# Reading a Nanobody Interface on Desulfoferrodoxin

The binder, a nanobody, covers a patch of cysteine-bearing loops and neighbouring strands on desulfoferrodoxin from Bacillota. All structures and binding effects here are model predictions, and experiments might show otherwise.

Target sequence: MKLLKCPICGNVVEMVEDHGVPLMCCGKKMEEIKAGAVDAATEKHVPVLKVDGDCLTAVVGDVMHPMTPEHLISNIWIEFADSSIKKVTLTSDDEPVAKFNIAGKSGKATVYEYCNLHGLWKTEIEL

Starting binder: QVQLQESGGGLVQAGGSLRLSCAGSGRTEDLFAVAWFRQAPGKEREFVSSIIFSDNDIVYRDSVKGRFTIARDNAANAVYLQMNSLKPEDTAVYYCAAIERPYYRQYWGQGTQVTVSS

Predicted starting complex, target first:
């Protein structure tokens, strides 16, 4: 999964197909967001995963992250070993929680979350 | 926390000038950049100009280049947008946004109306 951010307006985009040409926003090259590149409260940002049958529940984080219009987890993704991706979009009215159907999925899965202030974070799990 | 206050909007005839101000208060020492945006009724918000503080890297939207000038006054803790040779199509609400490092958090002002009459 590849996310880009405009350093000026804060637009965040997912690169669905990458043909090697830089994206421009606000006259600047969009910058790739690397998971865990921000030194912030890890206990509030690293997704905590629980598997129960065919349901994977992701909670952000060990200490539950705030959800306000100014500071929230806006999106949670899961990327499977087959490169398929599922996404849950959250608002400030939601808890920082996502549930994914993992039926028929195996191998390494990566759960990502995006905090609008503290960037991208991830947890890996073997299914 | 950073708070922004725009001022300097108003009604002006085509060919006239206005100077917008974006004044910052609160903890402004970590601001990375300021940008101006505008939004006309029924249209999407569009980028106008930006200044990155570390190297004074300035960008203008093509349609305002040569007419608008962005400048920083560090002593006044403000950024200005000098708008010359104004046209009716410049009519919009103008917003300033400040960008804070290291997380690129944005703070937005309330906006100031600019109306250019023909």
């Amino acid at each position: 999964m590849k996310l880009l951010k405009c350093p000026i307006c804060g637009n965040v985009v997912e690169m669905v197909e990458d043909h090697g040409v830089p994206l421009m926003c606000c006259g600047k090259k969009m910058e790739e967001i690397k998971a865990g590149a921000v030194d912030a409260a890890t206990e509030k940002h690293v997704p905590v995963l629980k598997v129960d049958g065919d349901c994977l529940t992701a909670v952000v984080g060990d200490v539950m992250h705030p959800m306000t219009p100014e500071h929230l987890i806006s999106n949670i993704w899961i990327e499977f070993a087959d490169s398929s991706i599922k996404k849950v979009t959250l608002t400030s009215d939601d808890e920082p929680v996502a549930k994914f159907n993992i039926a028929g999925k195996s191998g390494k899965a990566t759960v990502y979350e995006y905090c609008n202030l503290h960037g991208l974070w991830k947890t890996e799990i073997e299914l | 926390q950073v708070q922004l206050q725009e001022s300097g909007g108003g009604l002006v005839q085509a060919g006239g000038s206005l100077r917008l101000s974006c004044a910052g208060s609160g903890r402004t020492e970590d601001l990375f950049a300021v940008a101006w945006f505008r939004q006309a009724p029924g249209k999407e918000r569009e980028f106008v100009s930006s200044i990155i503080f570390s190297d004074n890297d300035i960008v203008y939207r093509d349609s305002v280049k040569g007419r608008f000038t962005i400048a920083r006054d560090n002593a006044a803790n403000a950024v200005y947008l000098q708008m010359n040779s104004l046209k009716p199509e410049d009519t919009a609400v103008y917003y300033c946004a400040a960008i804070e490092r290291p997380y690129y958090r944005q703070y937005w002002g309330q906006g100031t109306q600019v109306t250019v009459s023909s």

Numbering is sequential along each chain rather than by an antibody scheme. Each variant changes the running best, initially the starting binder, and is compared with it. Residues belong to the binder unless marked as the target's.

## 1. F32S/I52Y

Problem: Is F32S/I52Y likely to make the binder stickier?

Solution: No, likely less sticky. F32 in CDR1 grazes target P7, and I52 in CDR2 grazes target I8 and K28. The variant has no reliable pose, so neither the lost ring nor the added one can be blamed.

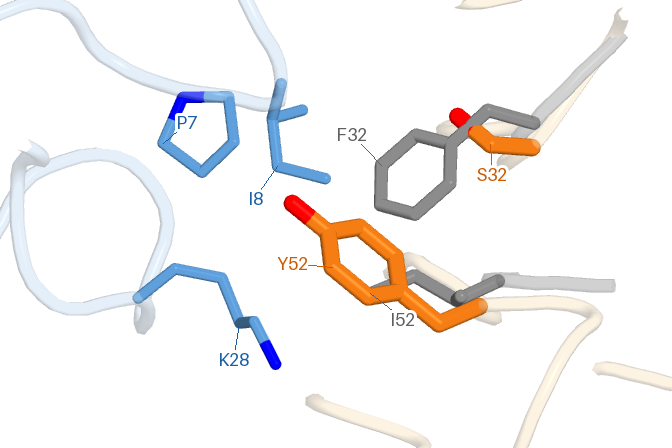
F32S/I52Y near target P7, I8 and K28, with old side chains gray, new ones orange and target residues blue. Throughout, dashed lines are the polar contacts of just the one model drawn; the discussion ignores those that don't recur across predictions.

## 2. I52A/V59M

Problem: Characterise the effect of I52A/V59M on binding.

Solution: Unfavourable: predicted binding suffers. Both CDR2 residues start with only light contact, V59 beside target C26, G27 and K28. Shortening one and lengthening the other leaves the placement uncertain and the cause unexplained.

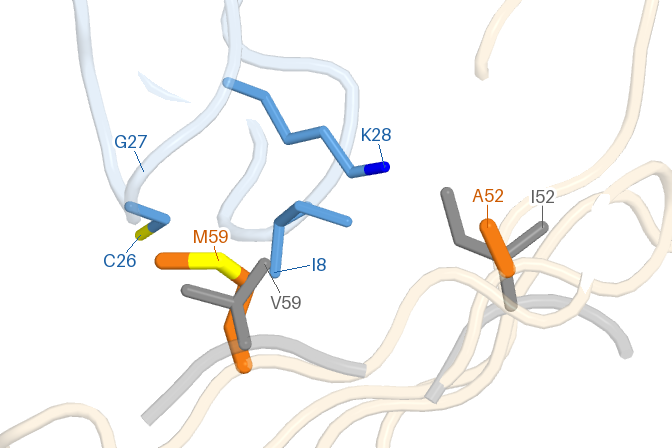
I52A/V59M near target I8, C26, G27 and K28.

## 3. I99S

Problem: Does I99S cost us anything in binding?

Solution: No, it gains predicted binding. In CDR3, I99 packs against target I8, whereas serine hydrogen-bonds to the backbone of target P7 and I8. Y104 also gains a backbone hydrogen bond to target K5, and Q106 packs against target G10. A small polar residue may let the loop settle closer. I99S is carried forward.

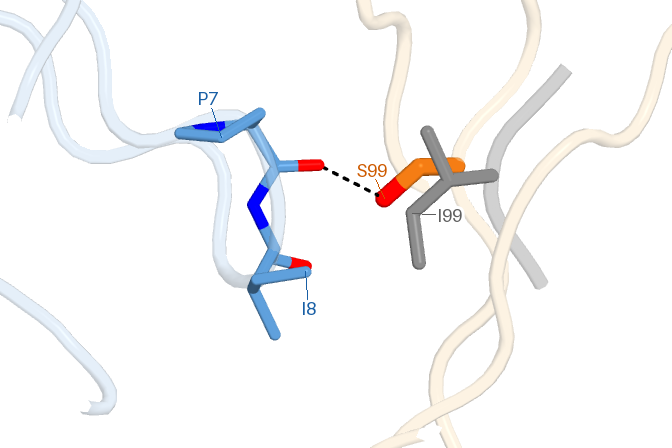
I99S beside target P7 and I8.

## 4. A33S/A35S

Problem: Should A33S/A35S be avoided?

Solution: Yes, predicted binding drops sharply. Both CDR1 alanines brush target I8. Hydroxyls may be poorly suited to that greasy neighbour, though no dependable pose is available to check this.

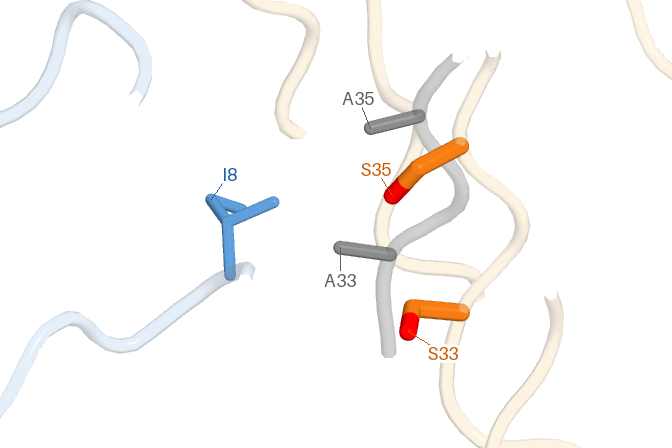
A33S/A35S beside target I8.

## 5. S99M/Y104I

Problem: Is S99M/Y104I likely to make the binder stickier?

Solution: No, likely less sticky. S99 bonds to the target backbone, while Y104 in CDR3 lies against target K5, P7 and E31 and hydrogen-bonds to E31. The replacements lack the hydroxyls and the ring, a plausible cost, but their placement is unresolved.

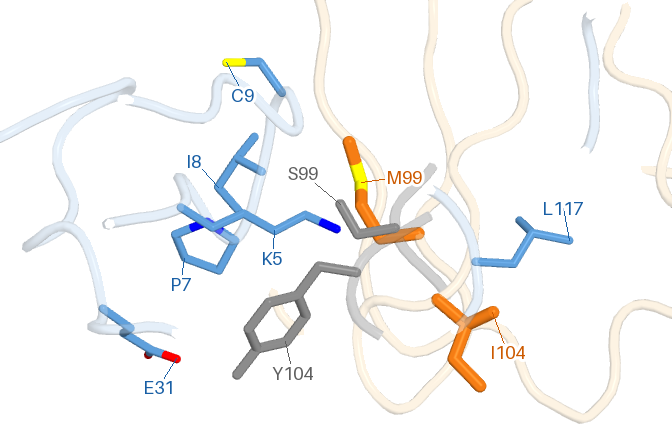
S99M/Y104I near target K5, P7, I8 and E31.

## 6. S50W/Y104H

Problem: Characterise the effect of S50W/Y104H on binding.

Solution: Strongly unfavourable: predicted binding suffers greatly. S50 in CDR2 only skims target I8. Tryptophan may crowd that spot, or histidine may cover target K5 and P7 less well than tyrosine. With no trustworthy pose, both remain guesses.

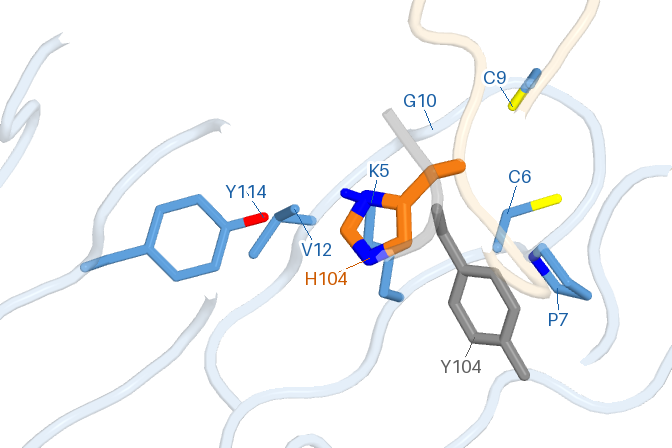
Y104H near target K5, P7 and G10, with the variant laid onto the earlier design's pose.

## 7. D57E/R105S

Problem: Does D57E/R105S cost us anything in binding?

Solution: Yes, much predicted binding is lost. D57 in CDR2 forms a salt bridge with target K28, and R105 in CDR3 rests on target L117. Glutamate keeps the charge but lengthens the reach, while serine removes a long packing surface. Either could matter, and the variant cannot be placed with confidence.

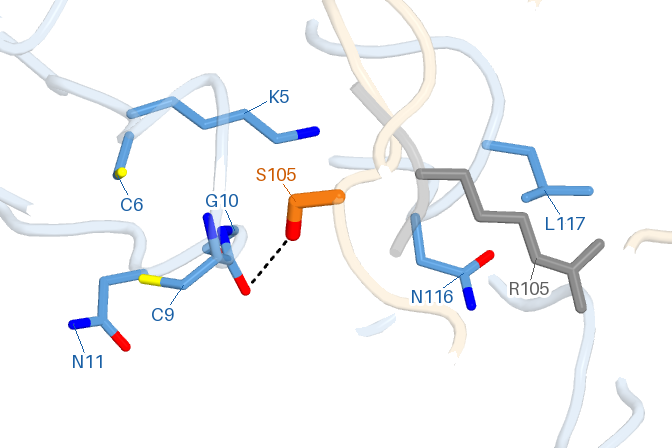
R105S near target C9, G10 and L117.

## 8. S99L

Problem: Should S99L be avoided?

Solution: Yes, predicted binding drops steeply. Leucine cannot make serine's side-chain hydrogen bonds to the backbone of target P7 and I8. No firm pose emerges, but this lone change supports the inference that position 99 suits something small and polar.

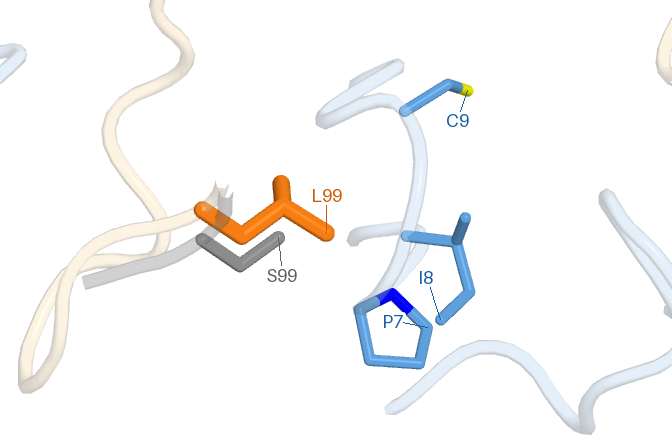
S99L beside target P7, I8 and C9.

## 9. A35P/Y103D

Problem: Is A35P/Y103D likely to make the binder stickier?

Solution: No, likely less sticky. Y103 in CDR3 packs against target V38 and H118, with hydrogen bonds involving backbone at target K5 and D39. Aspartate merely grazes target L117.

The pose shifts: P35 and I52 press on target I8, and F47 and V59 on target G27. However, F32 leaves target P7, and framework F37 leaves target C9 and C26. The new packing apparently fails to repay these losses.

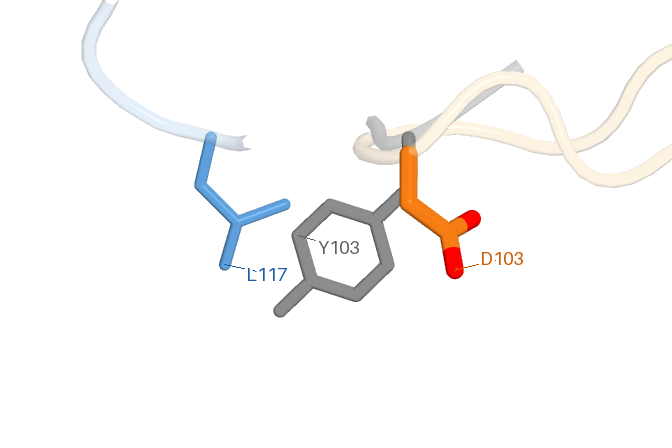
Y103D beside target L117, with the old binder laid onto the new pose.

## 10. I52R/Y104V

Problem: Characterise the effect of I52R/Y104V on binding.

Solution: Strongly unfavourable: predicted binding falls a long way. I52 packs against target K28, which might repel arginine. Valine lacks the ring that Y104 lays across target K5, P7 and E31. The pose is too uncertain to test either idea.

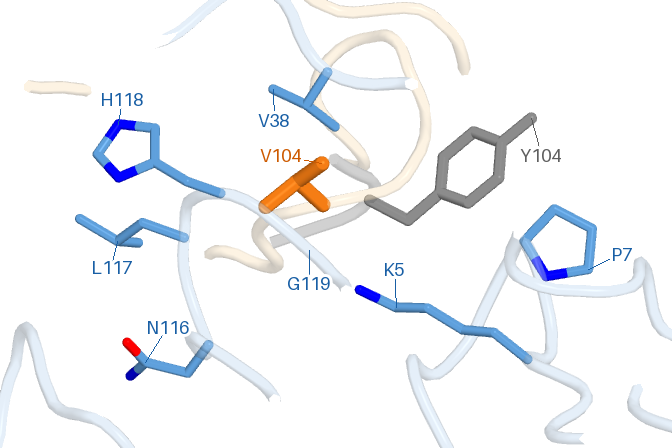
Y104V near target K5, P7 and L117.

## 11. A33L/V59I

Problem: Does A33L/V59I cost us anything in binding?

Solution: Yes, predicted binding is lost. L33 turns a light touch on target I8 into packing, joined by F37 and F47, while I59 stays peripheral. Yet F32 loses its packing on target P7, and S99 its hydrogen bond to target I8. Extra bulk may disturb better contacts nearby.

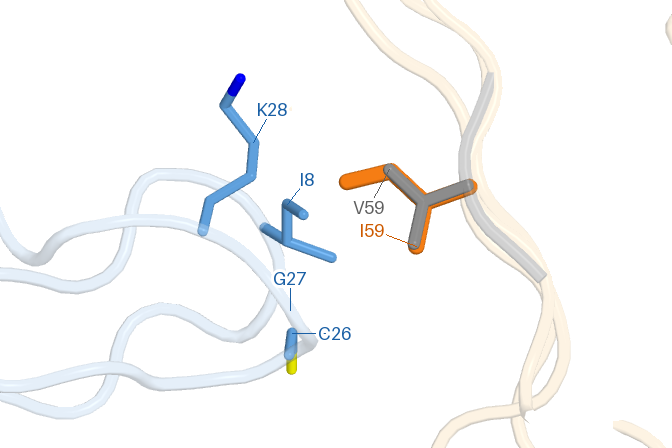
V59I near target I8, C26, G27 and K28.

## 12. Y104W/Q106M

Problem: Should Y104W/Q106M be avoided?

Solution: No, it greatly boosts predicted binding. W104 keeps tyrosine's packing and backbone bond to target K5, but drops the hydrogen bond to target E31. In CDR3, M106 retains glutamine's contact with target C9 and G10 and adds target I8, although S99 loses its bond to that residue.

Flexible, nonpolar methionine plausibly suits this hydrophobic loop, but neither change is tested alone. Both are carried forward.

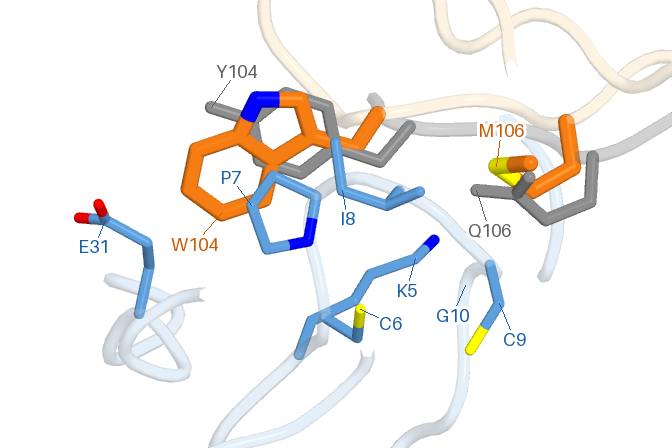
Y104W/Q106M against target K5, P7, I8, C9, G10 and E31.

## 13. R105F

Problem: Is R105F likely to make the binder stickier?

Solution: No, likely far less sticky. R105 packs against target L117, and the phenylalanine variant has no convincing pose. Arginine's flexibility or charge may matter here, though the contacts do not say which.

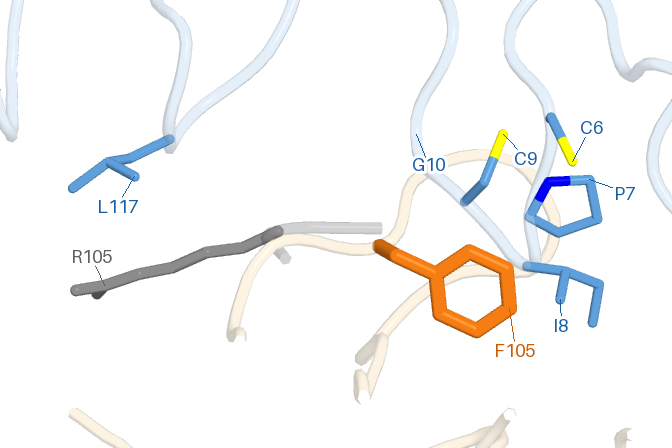
R105F near target C9, G10 and L117, with the variant laid onto the earlier design's pose.

## 14. S99H

Problem: Characterise the effect of S99H on binding.

Solution: Strongly unfavourable: predicted binding suffers badly. Histidine keeps the hydrogen bond to the backbone of target P7 and adds packing there, while I52 gains target I8. But Y103 loses its backbone bond to target K5, and M106 its packing on target I8. Polarity seems insufficient without small size.

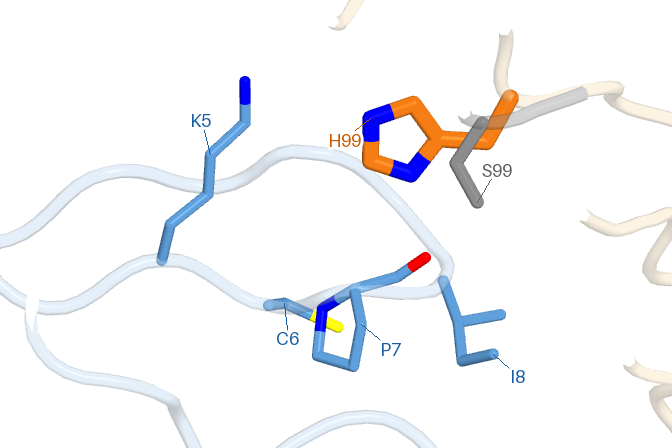
S99H near target K5, P7 and I8.

## 15. I52T/W104Y

Problem: Does I52T/W104Y cost us anything in binding?

Solution: No, it gains predicted binding. Threonine trades isoleucine's packing on target K28 for light contact with target I8 and K28. Tyrosine keeps tryptophan's contacts and restores the hydrogen bond to target E31. That bond may help, but the credit cannot be divided. Both changes are carried forward.

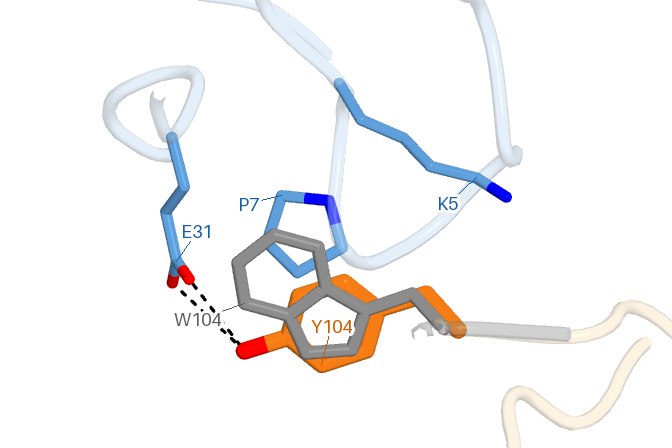
W104Y against target K5, P7 and E31.

## 16. T52D/D57Q

Problem: Should T52D/D57Q be avoided?

Solution: Yes, predicted binding drops. D52 now packs and forms a salt bridge with target K28, while Q57 replaces the original bridge with a hydrogen bond. Y103 also gains packing on target V38. The contacts do not explain the decline, although the position of the charge may matter.

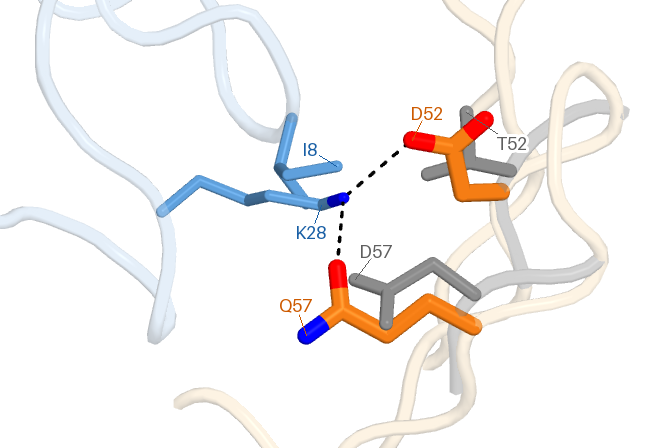
T52D/D57Q near target I8 and K28.

## What this target wants

The best design overall carries I52T/I99S/Q106M, with tyrosine back at 104. It has a confidently modelled interface and far better predicted binding than the starting binder.

Final binder: QVQLQESGGGLVQAGGSLRLSCAGSGRTEDLFAVAWFRQAPGKEREFVSSITFSDNDIVYRDSVKGRFTIARDNAANAVYLQMNSLKPEDTAVYYCAASERPYYRMYWGQGTQVTVSS

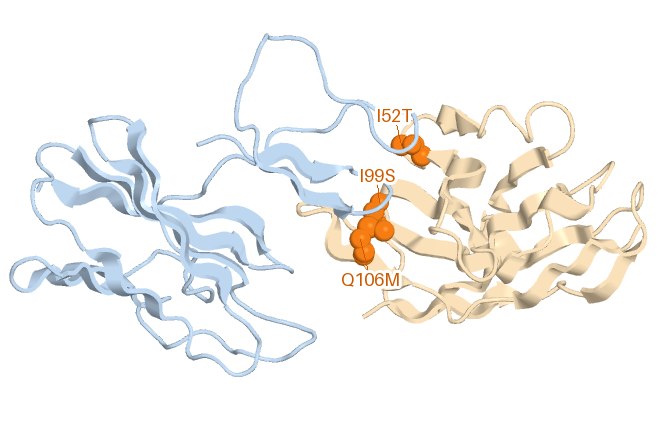
The final complex, target pale blue and binder pale orange, with side chains that differ from the start as orange spheres.

The predictions favour nonpolar cover for the target loop from P7 to G10. F32 meets target P7, framework F37 and F47 cover target I8, C9 and C26, and M106 spans target I8 to G10. Small S50 also rests on target I8.

In CDR3, they favour small, polar serine at 99, bonded to the backbone of target P7. Large aromatics at 103 and 104 make backbone bonds to target K5, with Y103 against target H118 and Y104 reaching target E31. Arginine is preferred at 105, against target L117. In CDR2, the best design pairs D57 with target K28 and has threonine at 52.

The clearest changes to avoid, each tested alone, are bulky residues at 99 and phenylalanine at 105. On weaker evidence from paired changes, the predictions also disfavour replacing the alanines at 33 and 35, shrinking 103 or 104, and moving the negative charge from 57 to 52.